# Side-chain edits in a minibinder against shikimate kinase

The target was shikimate kinase from Chitinophagaceae.

Target sequence: MNNDNSYSGLGATSSPSGQGKHGGTKIFLIGIMGSGKTHWAQRLADQLNMDWIDLDQQIEKATDMPVHDIFATEGEEYFRLKERDTLRQFAGIENIIISTGGGTPCFHNNMEWMNDNGITIWLNVNSATLAERLKRKKYKRPLISHLNDEEMQDFIQAKIKEREPYYAQAKHHISGSQITIEDFTKILTYAQ

Starting binder sequence: MELTEEEIEEELEEEEFSLIWFAFFLYEFLKMKVGGDPELLEALFRYFISLLLDDDDDDDDDD

Predicted complex (target, then binder):
Amino acid sequence: MNNDNSYSGLGATSSPSGQGKHGGTKIFLIGIMGSGKTHWAQRLADQLNMDWIDLDQQIEKATDMPVHDIFATEGEEYFRLKERDTLRQFAGIENIIISTGGGTPCFHNNMEWMNDNGITIWLNVNSATLAERLKRKKYKRPLISHLNDEEMQDFIQAKIKEREPYYAQAKHHISGSQITIEDFTKILTYAQ
Amino acid sequence: MELTEEEIEEELEEEEFSLIWFAFFLYEFLKMKVGGDPELLEALFRYFISLLLDDDDDDDDDD
């Protein structure tokens, strides 16, 4: 098979015989903020010779606005509608890994849509690990620097508990303090 | 070349502190604090985002 294109744009097309492991594959990475979705989207895409995108960045492109301006001027409901519309534009695009926003699964039946349109993987990093990631950087951000470790962990735990009913609907779950590339390759081998 | 556990953690930390990430963190944190008063949430979010964006002007040129 002529998979000469290591990177194709967002407009990747299905091949006539593209029933191969990567030629017809769409992967959604799901998880709370700080779970490493974009990091793993990039690394997994490099390993598997696939395209990748960050959905929040795609929303910024589609609206020509930074996320913070969208929230500040248009509000959350507007952002969630743009999020839905931007996500759905990938319906016909294959050989791609999509890093979703932490709230993406929770709105507009996006979780069901993603399950119908590809392989969904929840990066279920425990709250203590997430709190450690945030703690190491909190001195660089004034608002974060005022939170003690317990407040940070409580905030993360509350967000996970609120969103877990949506994240748990992912076809595959990776749990633990440390995610590895092998965790993904096991899933993708069995998901064929 | 394999990354060590510490190197992987450092890369995850750098990615997760982008401006996009911080906007979501701030919005959700304020939402938790103000309890669903959308007018107050919007005002506080705009205020703190404006402070963040002013940090780009920190080169000691005070005049």

All structures and binding effects described here were computed rather than measured, and may be mistaken.

## W21Q

W21Q in the binder was predicted to weaken binding to the target. In the parent, the best design so far, Trp21 of helix 2 lay against the target's Met33, Leu134 and Ile144. The variant could not be placed reliably, probably because polar glutamine suited this hydrophobic patch poorly. Trp21 was retained.

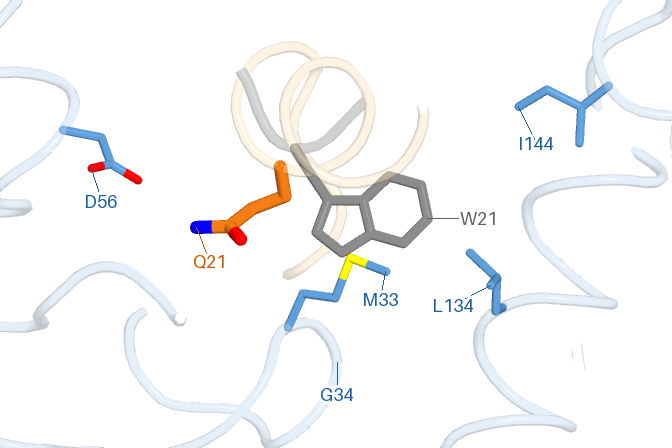
W21Q near target Met33, Leu134 and Ile144, with the old side chain gray, the new one orange and target residues blue. Throughout, dashed lines are the polar contacts of just the one model drawn; only those that persist from model to model count as bonds in the text.

## E9L, F17Y and F25L

The E9L, F17Y and F25L variant was expected to leave the binder less able to bind. Glu9 in helix 1 had paired with target Arg133, loop residue Phe17 had met Arg133, Leu134 and Lys137, and Phe25 in helix 2 had covered a hydrophobic patch including Met33, Ile144 and Phe155. No dependable pose emerged, and the edits were dropped. Lost charge, an added hydroxyl or reduced bulk could each have contributed.

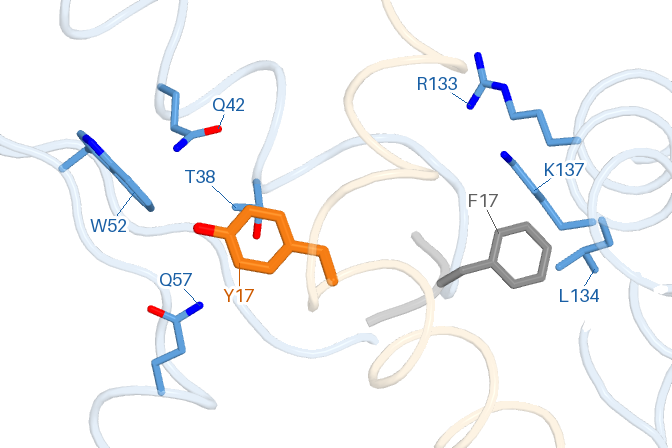
F17Y overlaid on the parent's pose, with target Arg133, Leu134 and Lys137.

## F45D

For F45D, the predicted outcome was a loss of affinity. Phe45 in helix 3 had rested on the target's His68, Phe71 and Ala72. Aspartate put a small charged group where a ring had been, which may explain why no convincing complex formed. The parent stood.

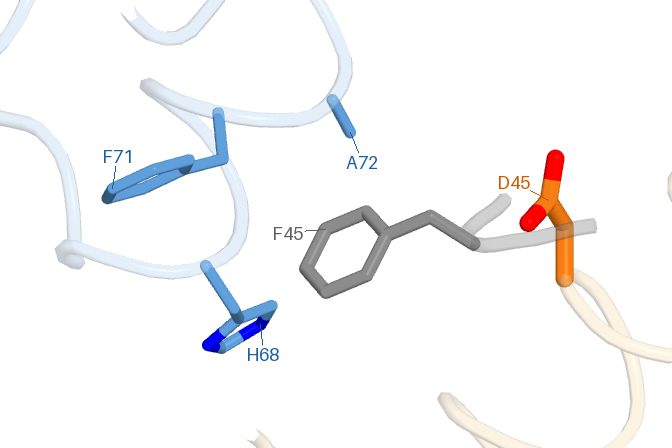
F45D beside target His68, Phe71 and Ala72.

## K31H

The computed binding call for K31H was a loss. Lys31 in helix 2 had formed a salt bridge with target Glu76. Histidine, shorter and mostly neutral, presumably could not replace it, although the variant's placement was too uncertain to confirm this. Lysine stayed.

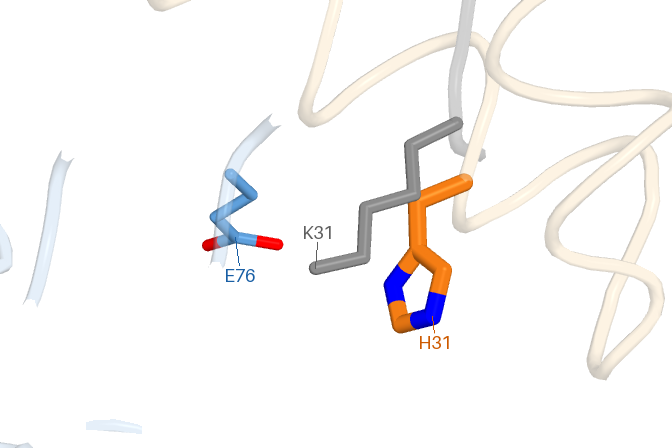
K31H beside target Glu76.

## F17E, F29E and L53S

With F17E, F29E and L53S, predicted affinity decreased. Besides replacing the loop's Phe17, the edits removed Phe29 in helix 2 from target Leu147 and Phe155, and Leu53 in helix 3 from His68. The variant had no trustworthy pose and was discarded. Turning nonpolar contacts polar was the likely cost, but no single edit could be blamed.

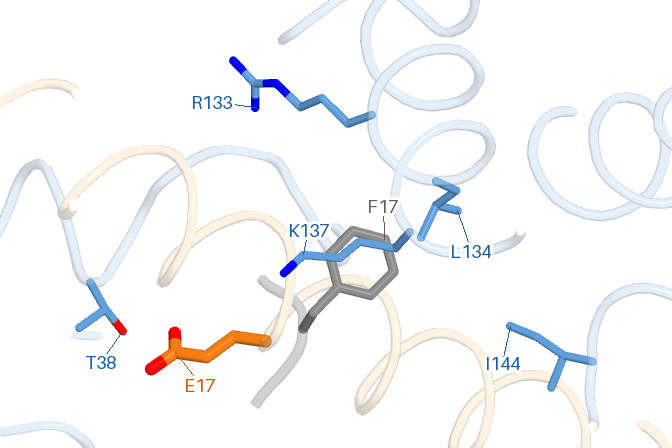
F17E with target Arg133, Leu134 and Lys137.

## F17V, F25Y, L26I and F48V

Together, F17V, F25Y, L26I and F48V were predicted to weaken binding. Leu26 in helix 2 and Phe48 in helix 3 had both touched target Leu143. The edits reshaped that contact, shrank the loop side chain and brought a hydroxyl to Phe25's hydrophobic patch. With the pose unresolved, poorer fit was only a plausible explanation, and none was kept.

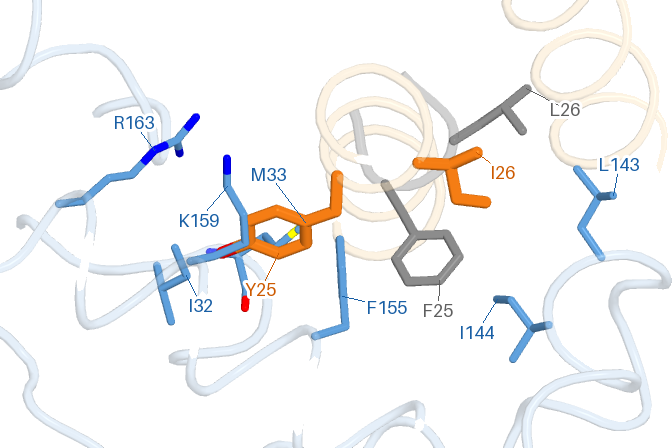
F25Y and L26I overlaid on the parent's pose, with target Met33, Leu143, Ile144 and Phe155.

## M32W

The M32W variant was expected to be better able to bind the target. Met32 in helix 2 had touched only target Phe155, whereas tryptophan also reached Asp154 and Ala158, suggesting that its broad ring made use of uncovered surface. Binder Glu28 and Lys33 gained salt bridges to target Arg80 and Glu151, respectively. Binder Phe25 reached Leu134, while Trp21 lost Ile144. This variant became the parent.

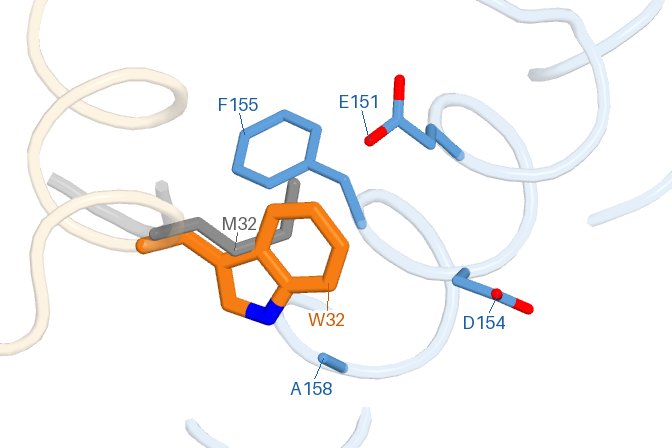
M32W with target Glu151, Asp154, Phe155 and Ala158.

## E28Y, R46F and L52R

For E28Y, R46F and L52R, the predicted outcome was a large loss of affinity. Glu28 in helix 2 had bridged the target's Arg80, Lys159 and Arg163. In helix 3, Arg46 had engaged Ala72, and Leu52 had grazed Arg141 and Leu143. The variant found no reliable placement and was rejected. Removing an acid from a basic cluster may have been costly, as may adding a positive charge near Arg141.

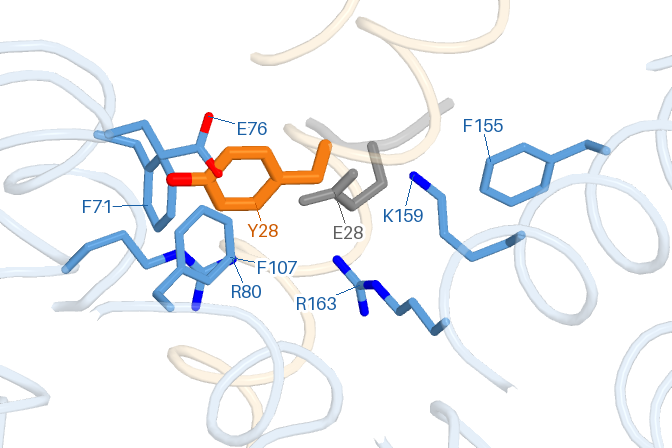
E28Y overlaid on the parent's pose, with target Arg80, Lys159 and Arg163.

## L12F

The computed binding call for L12F was essentially no change. Phenylalanine in helix 1 kept leucine's contacts with target His39 and Arg133 and added Gly36, while binder Glu15 and Glu16 gained polar contacts. These additions brought no evident benefit, so the site seemed merely to tolerate a ring. Leu12 remained.

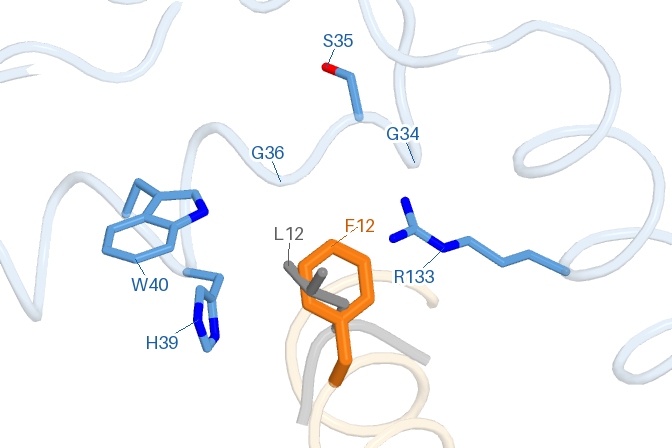
L12F with target Gly36, His39 and Arg133.

## F45Y

The F45Y variant's predicted affinity was roughly maintained. Tyrosine still lay on target Phe71 and Ala72 but lost His68, and binder Phe25 lost Leu134. Set against F45D, this suggested that a large ring mattered more than the absence of a polar group. The edit was not adopted.

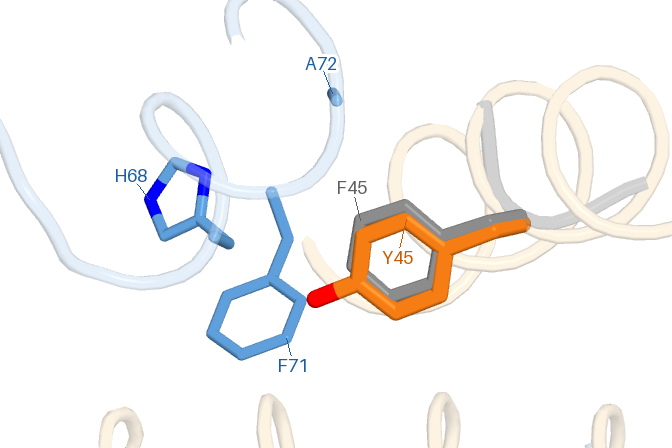
F45Y beside target His68, Phe71 and Ala72.

## E16S

E16S in the binder was predicted to leave binding about as it was. Glu16, at the end of helix 1, had touched target Gly34 and hydrogen-bonded to the Gly36 backbone. Serine met Lys137 instead, and binder Glu11 gained a hydrogen bond to His39. Glutamate appeared dispensable, but the parent was unchanged.

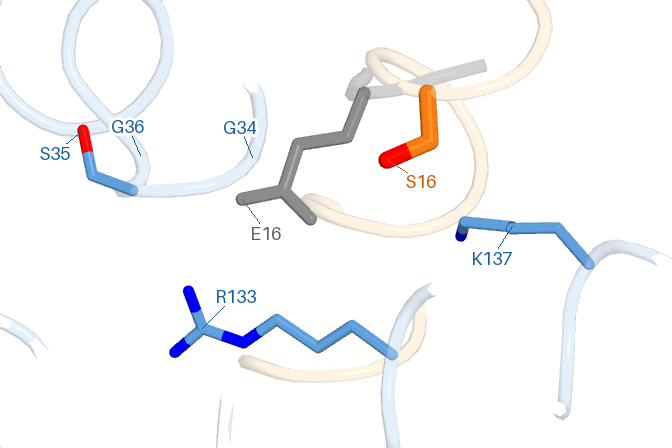
E16S with target Gly34, Gly36 and Lys137.

## E16K, F29L and D55H

The E16K, F29L and D55H variant was expected to be about as able to bind as the parent. Leu29 preserved the contacts with target Leu147 and Phe155, suggesting that a ring was optional there. Lys16 held no lasting contact, nor did His55 in helix 3, where aspartate had touched target Pro142. The pose shifted, binder Phe25 lost Leu134, and the edits were set aside.

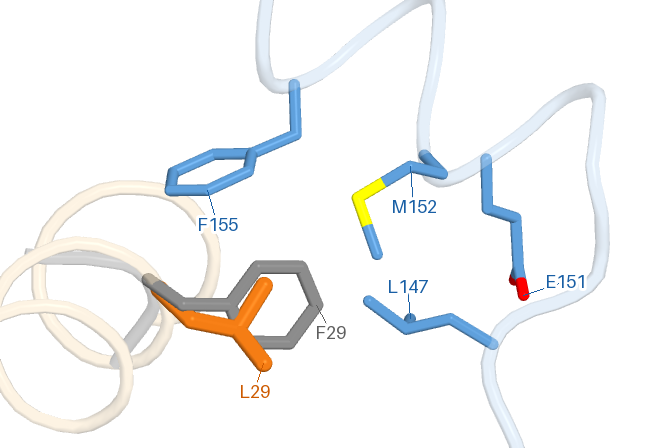
F29L with target Leu147 and Phe155.

## E16D, F24I and D55E

For E16D, F24I and D55E, the predicted outcome was a gain of affinity. Glu55 kept target Pro142 and extended to Leu143, hydrogen-bonding to its backbone. Ile24 in helix 2 retained target Asp56 and Val67 but gave up Phe71 and Phe79, and Asp16 had no persistent partner. Binder Phe25 and Glu28 also lost some packing. Glutamate's longer reach may have helped, but the contacts did not fully explain the gain. All three edits were carried forward.

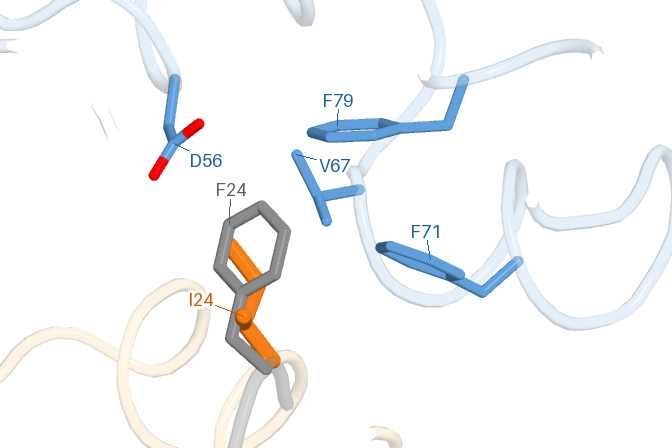
F24I with target Asp56, Val67, Phe71 and Phe79.

## L12I, W21F, F22W and E42R

The computed binding call for L12I, W21F, F22W and E42R was a gain. In helix 2, Trp22 added target Leu134, Lys137 and Lys138 to phenylalanine's Arg141 and Ile144, while Phe21 released Lys137 but kept Met33 and Leu134. Ile12 added target Gly36. In helix 3, Glu42 had only brushed target Ala72, whereas arginine lay against it and hydrogen-bonded to the Thr73 and Glu74 backbone. Wider aromatic coverage and the new hydrogen bonds plausibly contributed, though neither was tested alone. This variant became the parent.

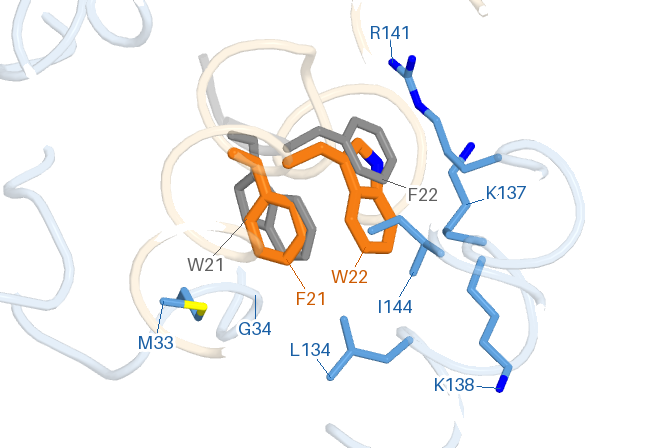
F22W and W21F with target Met33, Leu134, Lys137, Lys138, Arg141 and Ile144.

## I12N, L19D, I20D and R42A

With I12N, L19D, I20D and R42A, predicted affinity decreased. Asn12 and Ala42 lost their predecessors' steady contacts. In helix 2, Ile20 had lain across target Asp56, Gln57, Glu60 and Val67, whereas aspartate packed only on Val67 and brought like charge near Glu60. Asp19 formed a salt bridge with target Arg141, which leucine had scarcely reached, but this apparently could not offset the losses. The parent was retained.

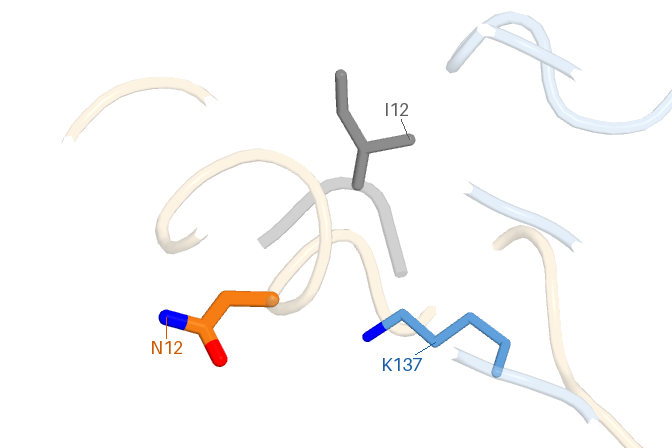
I12N, with the old binder overlaid on the new pose, near target Lys137.

## The resulting design

The best design carried L12I, E16D, W21F, F22W, F24I, M32W, E42R and D55E, and was predicted to bind far better than the start. In its confidently modelled interface, Asp16 did engage the target, hydrogen-bonding to the backbone of Lys37, Thr38 and His39.

Final binder sequence: MELTEEEIEEEIEEEDFSLIFWAIFLYEFLKWKVGGDPELLRALFRYFISLLLDEDDDDDDDD

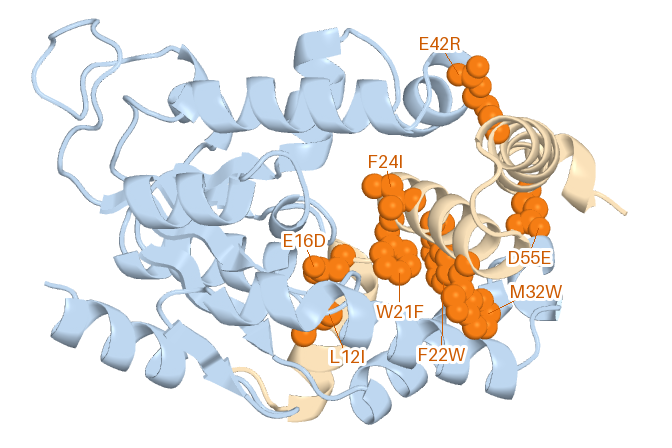
The final complex, with the target pale blue, the binder pale orange and side chains differing from the start as orange spheres.

## What the predictions favored

Helix 2 carried much of the interface. The predictions favored aromatic residues at binder positions 21, 22 and 25 against the target's Met33, Leu134 and Ile144 patch, tryptophan at 32 over Phe155, and phenylalanine or leucine at 29. The flanks suited nonpolar residues at 12 and 20, phenylalanine at 17, and an aromatic ring at 45 against target Phe71 and Ala72.

The favored charges complemented the target: binder Glu28 faced Arg80, Lys159 and Arg163, and Lys31 faced Glu76. Long side chains at 42 and 55 reached the target's backbone, while position 16 was permissive. The predictions argued against glutamine at 21, aspartate at 45 and histidine at 31. Less certainly, because those edits came in groups, they disfavored removing the acid at 28, placing an acid near target Glu60, and making the other hydrophobic contacts polar.